Mutating a minibinder against a putative 3-hydroxybutyryl-CoA dehydrogenase

The target is a putative 3-hydroxybutyryl-CoA dehydrogenase from Bacillales.

Target sequence: MTTTNRIVLVTGASPLHQELKHVAESNGYHVIDMDQLAEYKDQIELAIEVNSLNQEAKKATIQELDGVLAAHVPIVATSLSVTATEIASWATIPDRVCGFGTFVPLVERELIEVAPALQTTAHTLEQVKAFMQSVGKDTAVVDDEVGLVFPRILSLIINEAVFTLHEGTATREDIDIAMKKGTNYPYGPLEWADRIGLDEVYAVIRGLHHDLAEERYRPAPLLRKLVLAGRVGQRSGQGFYTYEEQKVGQR

Starting binder sequence: SDARKKFRKIFIRRLLNLIEFALEELERLVLKQFRNGGDEEEREEAEKKFDDLKDKISKLRKNDDTSFDDVIDVQRALFELLFGYSDFRRRR

Structure prediction before any mutation:
Amino acid sequence: MTTTNRIVLVTGASPLHQELKHVAESNGYHVIDMDQLAEYKDQIELAIEVNSLNQEAKKATIQELDGVLAAHVPIVATSLSVTATEIASWATIPDRVCGFGTFVPLVERELIEVAPALQTTAHTLEQVKAFMQSVGKDTAVVDDEVGLVFPRILSLIINEAVFTLHEGTATREDIDIAMKKGTNYPYGPLEWADRIGLDEVYAVIRGLHHDLAEERYRPAPLLRKLVLAGRVGQRSGQGFYTYEEQKVGQR
Amino acid sequence: SDARKKFRKIFIRRLLNLIEFALEELERLVLKQFRNGGDEEEREEAEKKFDDLKDKISKLRKNDDTSFDDVIDVQRALFELLFGYSDFRRRR
């Protein structure tokens, strides 16, 4: 008489949140957030946490999930700005914590990077890989380093492009044209940053700089300023470029 | 003008520096993940691809006549490695 829905929790402040919700729903999952955690705590198959820039909120969310979820339920968290091993250290059951990451748009990503923490068990890793496959994604298991592989390399490219813009040796259009030409890459780095979100890119760069303590990873000052000013790209109407109709007086 | 040629040369140098930095980071991440146990041939193949591209960048850096088209070629190669990095890992 009743059919059981496979239930996953998705939570956190990132454009990935709604895209993961959509992909999971399209593949037969019932998706909930933290406001339904208590109601469904014994039915949740897997929890996904995606806070990007606000590490205090990320930690608090991981600790709440860890305190409520049955011990066998994996907690999969983006490890773009912080390692999966550090995230797992926030939990009392760290072996169920696993890192992953990508940049929006998720529909363009056939392959998702997954990074087990030092604490992550092989069983937890297999549960995470099985979930990704169930939503139509292959996985690449990568080492647990801030930014993983693709998001790290792209963020570093973007950060260097922002330094170039700030130094005044080329315009933003010249940089994007030079970097777009001759590749099967749809955007230059500054436009790509606007589409990802400057706050998402900045979180990676800041995490790299904090974790590795080398000046080659320092965030470009202009990138930081734009993020602090709320000019995070297409989502906010303004980043390195201006998007959509803007109302008078809005900033 | 000579000023515009100087800015263009500086810009090309900055693009080569960016590409080299990204390539070195990608190489470290890719090669670090290899282990003994049957992956040696794949590791050697990957090393050759990275070495060939590094050598090409080095030659372009030394060439006073390096053009934007030359930079585009090495940028294309970098992004092929970046989008294809999973090919080195699919057999895990």

Every structure and binding effect here is a computed estimate, plausible perhaps, but never measured.

The first variant changes binder Leu26 to Ile in helix 1, where the leucine rests against target Ile153. The predicted effect on binding is strongly unfavorable. No reliable bound arrangement emerges, so there are no new contacts to explain it. Isoleucine branches closer to the backbone than leucine and may fit poorly here despite its similar chemistry. The starting design remains the running best.

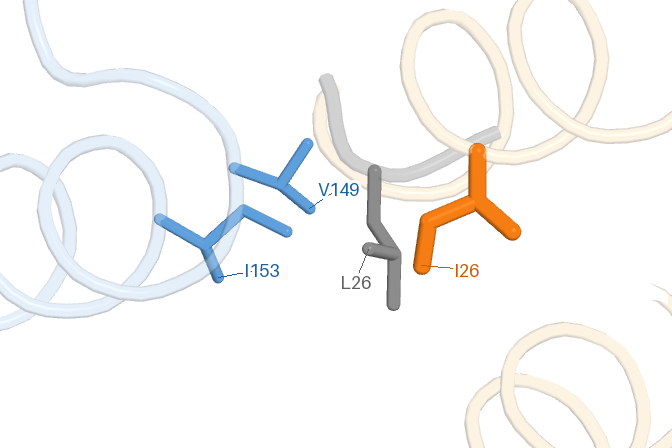
Binder Leu26 to Ile, with the old side chain in gray, the new one in orange, and target Val149 and Ile153 in blue. Dashes in these pictures mark polar contacts in a single prediction; the description keeps to bonds found in a majority of the models.

Next, binder Ile72 to Gln replaces a helix 3 residue that leans on target Lys181. This variant is expected to gain affinity. Gln72 hydrogen bonds to the backbone of target Ile177, and binder Arg14 picks up contact with target Thr164. An amide probably suits this spot because it can pair with an accessible backbone group, which isoleucine cannot do. The variant becomes the running best, and Gln72 is carried forward.

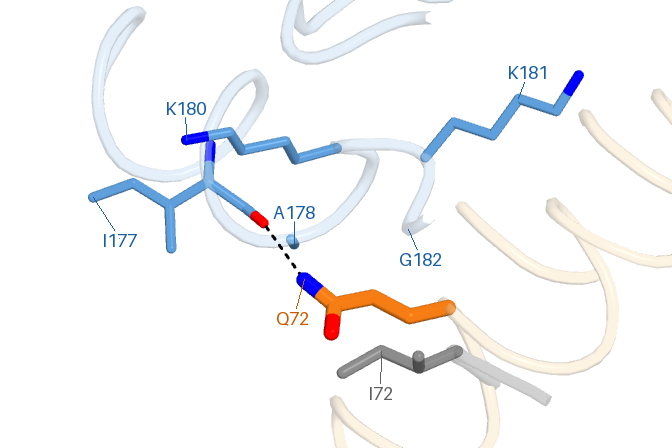
Binder Ile72 to Gln beside target Ile177, Ala178, Lys180, Lys181 and Gly182.

Binder Leu18 to Val, Glu25 to Leu and Phe79 to Glu come together. In helix 1, Leu18 touches target Ile157, Glu160, Ala161 and Met179, while Glu25 forms salt bridges with target Arg152 and Arg216, lies against Leu156 and hydrogen bonds to Tyr217. In helix 3, Phe79 meets target Ile157, Lys181 and Trp192. In short, the prediction is much worse binding. The binder cannot be placed with confidence. Lost salt bridges, reduced packing and a charge on a nonpolar surface could each contribute, and none of the mutations is kept.

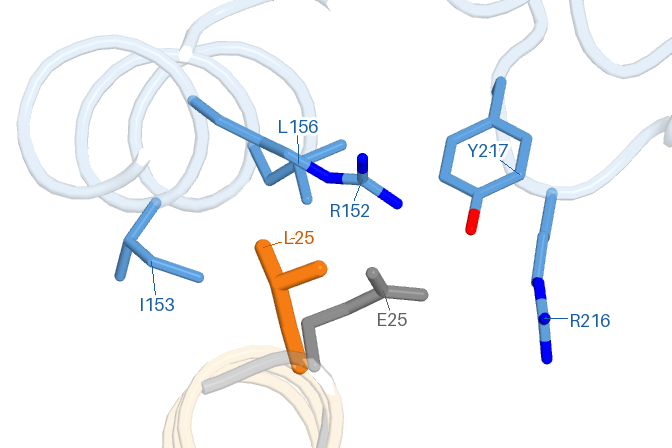
Binder Glu25 to Leu, overlaid on the earlier design's pose, with target Arg152, Leu156, Arg216 and Tyr217.

Binder Phe11 to Leu alters a helix 1 residue whose ring spans target Thr164, Thr169, Ala170, Asp174, Ile175 and Ala178. The computed effect on binding is about neutral. Leu11 keeps only target Ala170 and Asp174. Elsewhere, binder Ile19 reaches target Met179, binder Phe79 reaches target Tyr185, and binder Gln72 hydrogen bonds to the backbone of target Lys180. A smaller nonpolar side chain appears sufficient, perhaps helped by those gains. The running best retains Phe11.

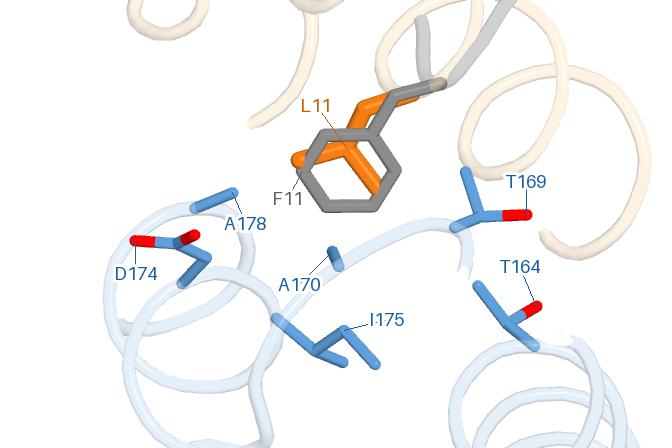
Binder Phe11 to Leu among target Thr164, Thr169, Ala170, Asp174, Ile175 and Ala178.

The next variant combines binder Leu18 to Glu, Phe79 to Leu and Asp87 to Glu. Leu18 and Phe79 share target Ile157, while Asp87 in helix 3 only grazes target Leu111. The variant is predicted to lose a great deal of affinity and is dropped. Glu18 touches only the like-charged target Glu160, Leu79 trades its old partners for target Tyr185, and Glu87 lies near target Glu110. Charge repulsion and the uncovering of target Ile157 are both plausible causes.

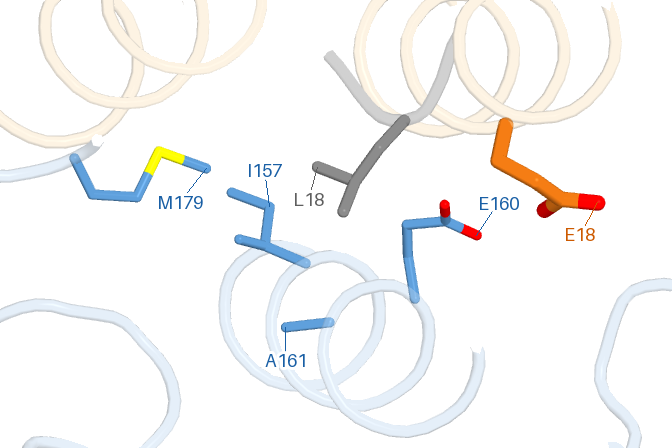
Binder Leu18 to Glu with target Ile157, Glu160, Ala161 and Met179.

Binder Phe11 to Met, Leu15 to Phe and Phe68 to Pro follow. Phe11 covers the patch around target Ala170, Leu15 in helix 1 touches target Met179, and Phe68 in helix 3 touches target Ala178. The modelled result, briefly, is far weaker binding. Met11 holds only target Ala170, and neither Phe15 nor Pro68 makes a lasting contact. Proline may distort helix 3, since it lacks the backbone hydrogen a helix relies on, but its share cannot be separated from the others. The running best stands.

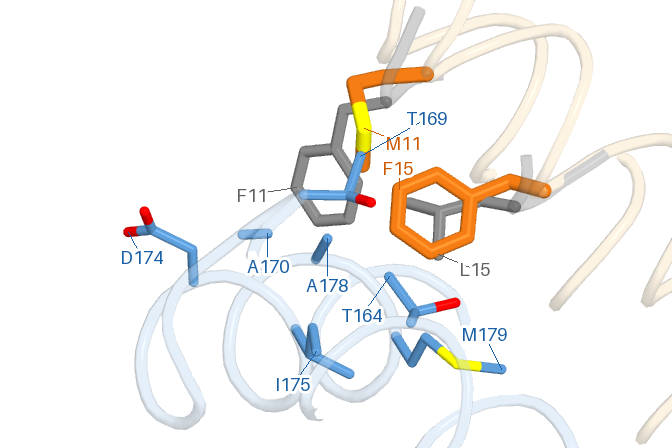
Binder Phe11 to Met and Leu15 to Phe, with target residues including Ala170, Ala178 and Met179.

Another variant carries binder Phe11 to Lys, Phe79 to Trp and Glu80 to Lys. The two phenylalanines sit by target Ala170 and Ile157 respectively, and Glu80 in helix 3 has no regular partner. The predicted effect is highly unfavorable, so the set is discarded. The binder shifts, with Lys11 forming a salt bridge to target Glu167 and Lys80 meeting target Thr183. Trp79 spreads over target Leu154, Ile157, Met179, Tyr185, Gly188 and Pro189, while binder Leu18 loses target Ile157, Ala161 and Met179. The new contacts apparently do not repay the displacement of helix 1.

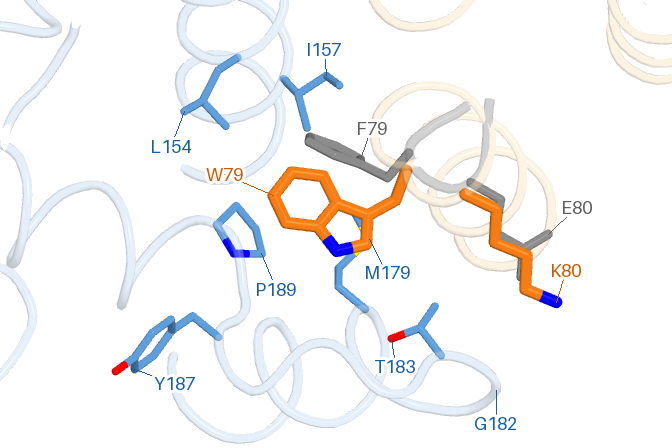
Binder Phe79 to Trp and Glu80 to Lys near target Leu154, Ile157, Met179 and Thr183, with the old binder overlaid on the new pose.

Binder Phe88 to Lys changes a helix 3 residue that makes no consistent contact with the target. This variant is expected to keep roughly the affinity of the running best. Lys88 also stays clear of the target, which probably explains the tolerance. Binder Gln72, Phe79 and Arg89 gain contact with target Ala178, Tyr185 and Ala140 respectively, without evident benefit. The mutation is not carried forward.

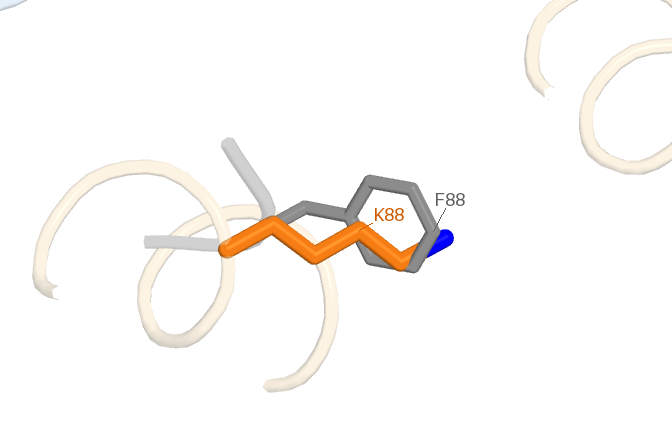
Binder Phe88 to Lys, with no target residue near enough to draw.

Binder Phe11 to His puts a different ring on the patch around target Ala170 and Ile175. The prediction comes down to much poorer binding. The binder moves, His11 only brushes target Glu160, and binder Leu15 and Leu18 lose target Met179 and Ile157 respectively. New contacts, including a salt bridge from binder Arg28 to target Asp143, do not appear to compensate. Since leucine is tolerated here, histidine's polarity is a likelier problem than its smaller size. Phe11 stays.

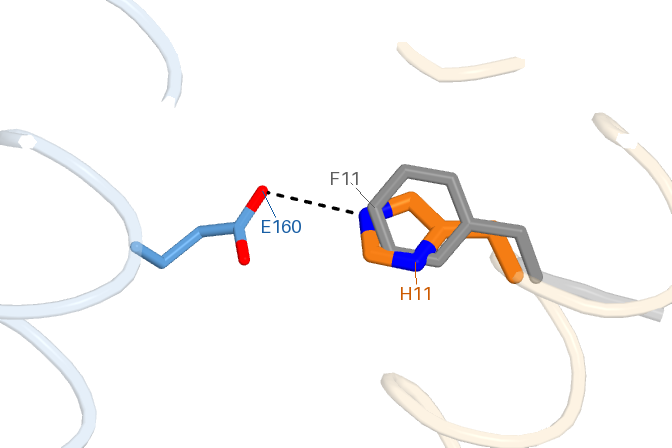
Binder Phe11 to His with target Glu160, the old binder overlaid on the new pose.

Binder Leu82 to Tyr concerns a helix 3 residue nestled against target Val149, Phe150 and Ile153. The computed effect on binding is strongly unfavorable. Tyr82 keeps target Val149 and Phe150, reaches Leu111 and hydrogen bonds to Glu113, but leaves Ile153. The binder shifts, and its Phe11 loses target Thr169 and Asp174 while its Leu18 loses target Ala161. The larger ring may push the helices out of place at a cost that new polar contacts cannot cover. Leu82 is retained.

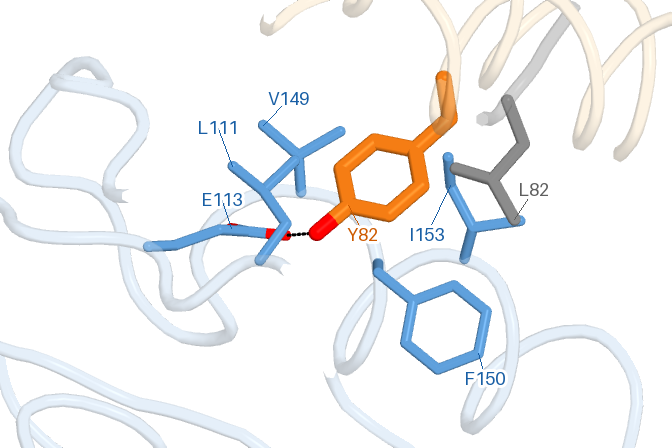
Binder Leu82 to Tyr with target Leu111, Glu113, Val149, Phe150 and Ile153.

Binder Phe11 to Tyr adds a hydroxyl to the ring lying among target Thr164, Ala170 and Ile175. This variant is predicted to lose substantial affinity and is set aside. Tyr11 only skims target Thr164 and Ile175. Along the same helix, binder Arg14, Leu18 and Phe21 lose target Thr164, Ala161 and Glu160 respectively. The patch probably offers the hydroxyl too little room or no suitable partner.

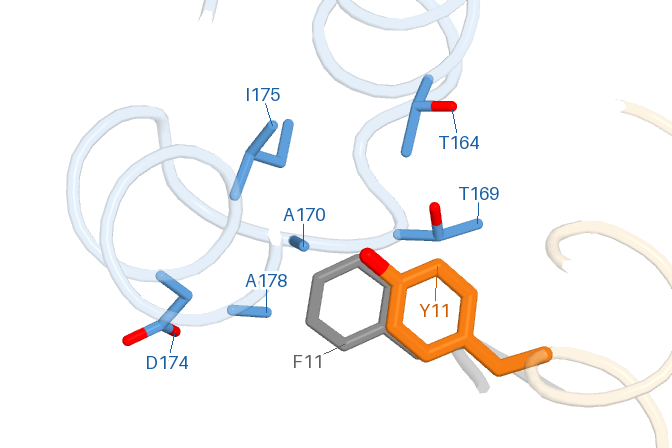
Binder Phe11 to Tyr among target Thr164, Thr169, Ala170, Asp174, Ile175 and Ala178.

Next come binder Glu25 to Asp, Gln72 to His and Leu82 to Phe. Glu25 bridges target Arg152 and Arg216, Gln72 bonds to the backbone of target Ile177, and Leu82 sits by target Phe150. In brief, binding is expected to be far worse. No dependable complex forms in the prediction, so contacts cannot identify a cause. A shorter acid and bulkier rings could all disturb the fit. The running best is unchanged.

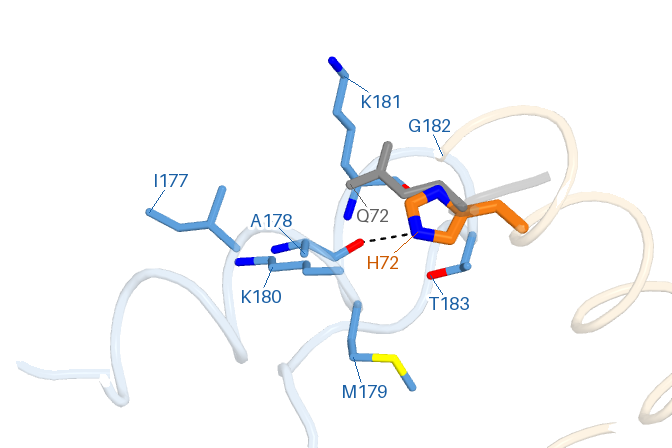
Binder Gln72 to His beside the target stretch from Ile177 to Thr183.

Binder Leu18 to Lys, Ala22 to Ile and Gln75 to Leu are made together. Leu18 and Ala22 in helix 1 both touch target Ile157, while Gln75 in helix 3 rests on target Met179 and hydrogen bonds to its backbone. The modelled effect is very unfavorable, and the variant is dropped. Lys18 pairs with target Glu160 but approaches the like-charged target Arg218. Ile22 touches target Ile153, Leu156 and Ile157, and Leu75 keeps target Met179 without the hydrogen bond. The binder shifts, pulling its Phe11 off target Thr164, Ala170 and Asp174. The salt bridge seems a poor exchange for nonpolar packing, though no mutation is isolated.

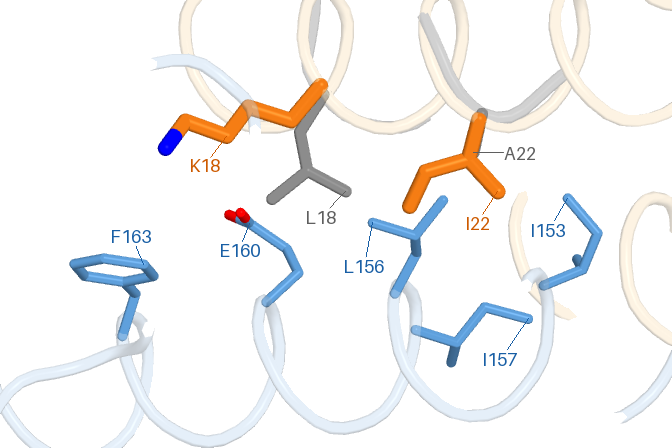
Binder Leu18 to Lys and Ala22 to Ile near target Ile153, Leu156, Ile157 and Glu160, with the old binder overlaid on the new pose.

Binder Ala22 to Ile now appears with Phe83 to Tyr and Arg90 to Ser. Ala22 touches target Ile157; in helix 3, Phe83 touches target Phe150, and Arg90 lightly meets target Leu111, Asp138 and Thr139. The variant is expected to lose much of its affinity and is not kept. Ile22 again spans target Ile153, Leu156 and Ile157, Tyr83 moves to target Tyr185, and Ser90 rests on target Leu111. Binder Leu18 loses target Ala161 and Met179. Bulk at position 22 may lift helix 1, although both variants with Ile22 carry other mutations.

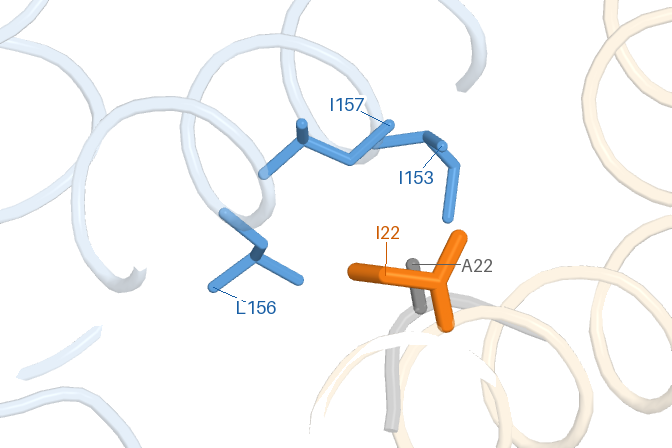
Binder Ala22 to Ile with target Ile153, Leu156 and Ile157.

Binder Phe11 to Arg, Glu25 to Asp and Glu80 to Ile form the next variant. Phe11 occupies the target Ala170 patch, Glu25 pairs with target Arg152 and Arg216, and Glu80 has no stable contact. The upshot is much weaker predicted binding. In a shifted pose, Arg11 hardly reaches target Thr164 and Thr169, Asp25 keeps only target Arg152, and Ile80 meets target Tyr185. A charge at position 11 and a shorter reach at position 25 may both loosen helix 1. The running best holds.

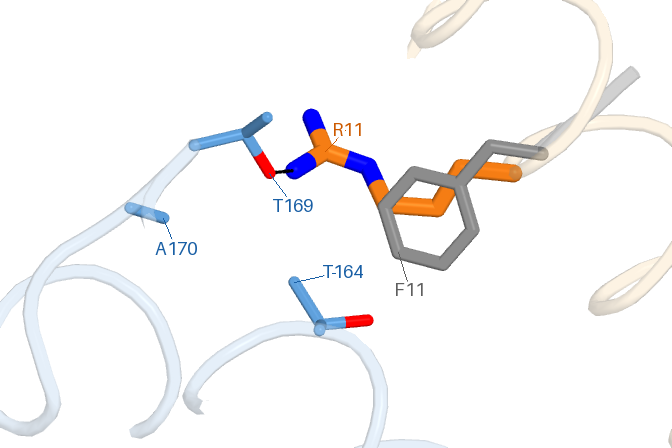
Binder Phe11 to Arg with target Thr164, Thr169 and Ala170, the old binder overlaid on the new pose.

Another variant joins binder Ala3 to Glu, Phe11 to Leu and Ser86 to Thr. Ala3 in helix 1 has no regular target partner, Phe11 covers the target Ala170 patch, and Ser86 in helix 3 just grazes target Leu111 and Ala140. The predicted effect on binding is favorable. Glu3 stays off the target, Leu11 again touches target Ala170 and Asp174, and Thr86 settles against target Val149. Binder Gln72 gains target Ala178, binder Phe79 gains target Phe150, and binder Gln75 trades target Met179 for Tyr185, while binder Arg14 loses target Thr164. Threonine's extra methyl plausibly suits the nonpolar valine. Leu11 alone is about neutral, but Glu3 and Thr86 are never tried separately, so the gain belongs to the combination. All three are carried forward.

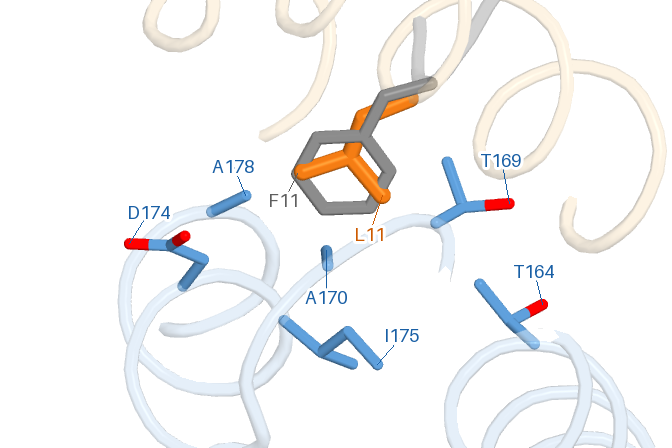
Binder Phe11 to Leu against target Thr164, Thr169, Ala170, Asp174, Ile175 and Ala178.

That variant is the best overall, with a confidently modelled interface and better predicted binding than the start. It carries Ala3 to Glu, Phe11 to Leu, Ile72 to Gln and Ser86 to Thr.

Final binder sequence: SDERKKFRKILIRRLLNLIEFALEELERLVLKQFRNGGDEEEREEAEKKFDDLKDKISKLRKNDDTSFDDVQDVQRALFELLFGYTDFRRRR

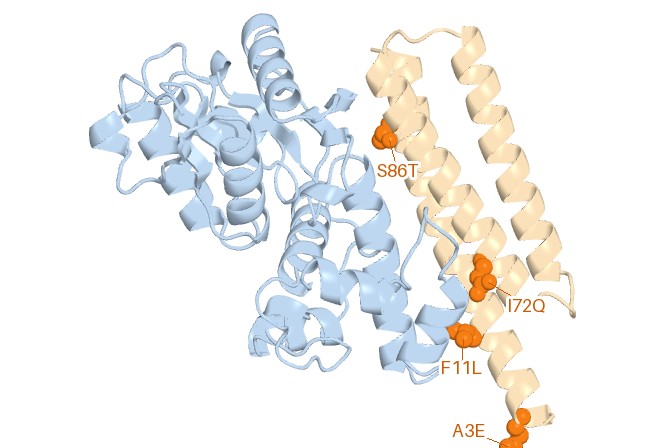
The final complex, with the target in pale blue, the binder in pale orange and the side chains that differ from the start as orange spheres.

The predictions favor a binder that lays closely fitted nonpolar side chains from helices 1 and 3 over target Val149, Phe150, Ile153, Ile157 and Met179. Binder Leu15, Leu18, Ala22, Leu26, Phe79 and Leu82 form this core. Shape matters, since Ile at 26 and Tyr at 82 each sharply weaken predicted binding on their own. Binder position 11 does best with Phe or Leu, and poorly with His or Tyr.

Around the core, the predictions favor binder Gln72 for its bond to the target backbone, and the best design keeps Glu25 reaching target Arg152, Arg216 and Tyr217. Thr86 is favored in company with Glu3 and Leu11, while position 88, off the interface, tolerates lysine. Evidence from combined mutations also argues against charges at binder positions 11, 18 and 79, extra bulk at 22, a shorter or uncharged residue at 25, and proline in helix 3. Above all, the predictions disfavor gaining a local contact at the price of unseating binder positions 11 and 18.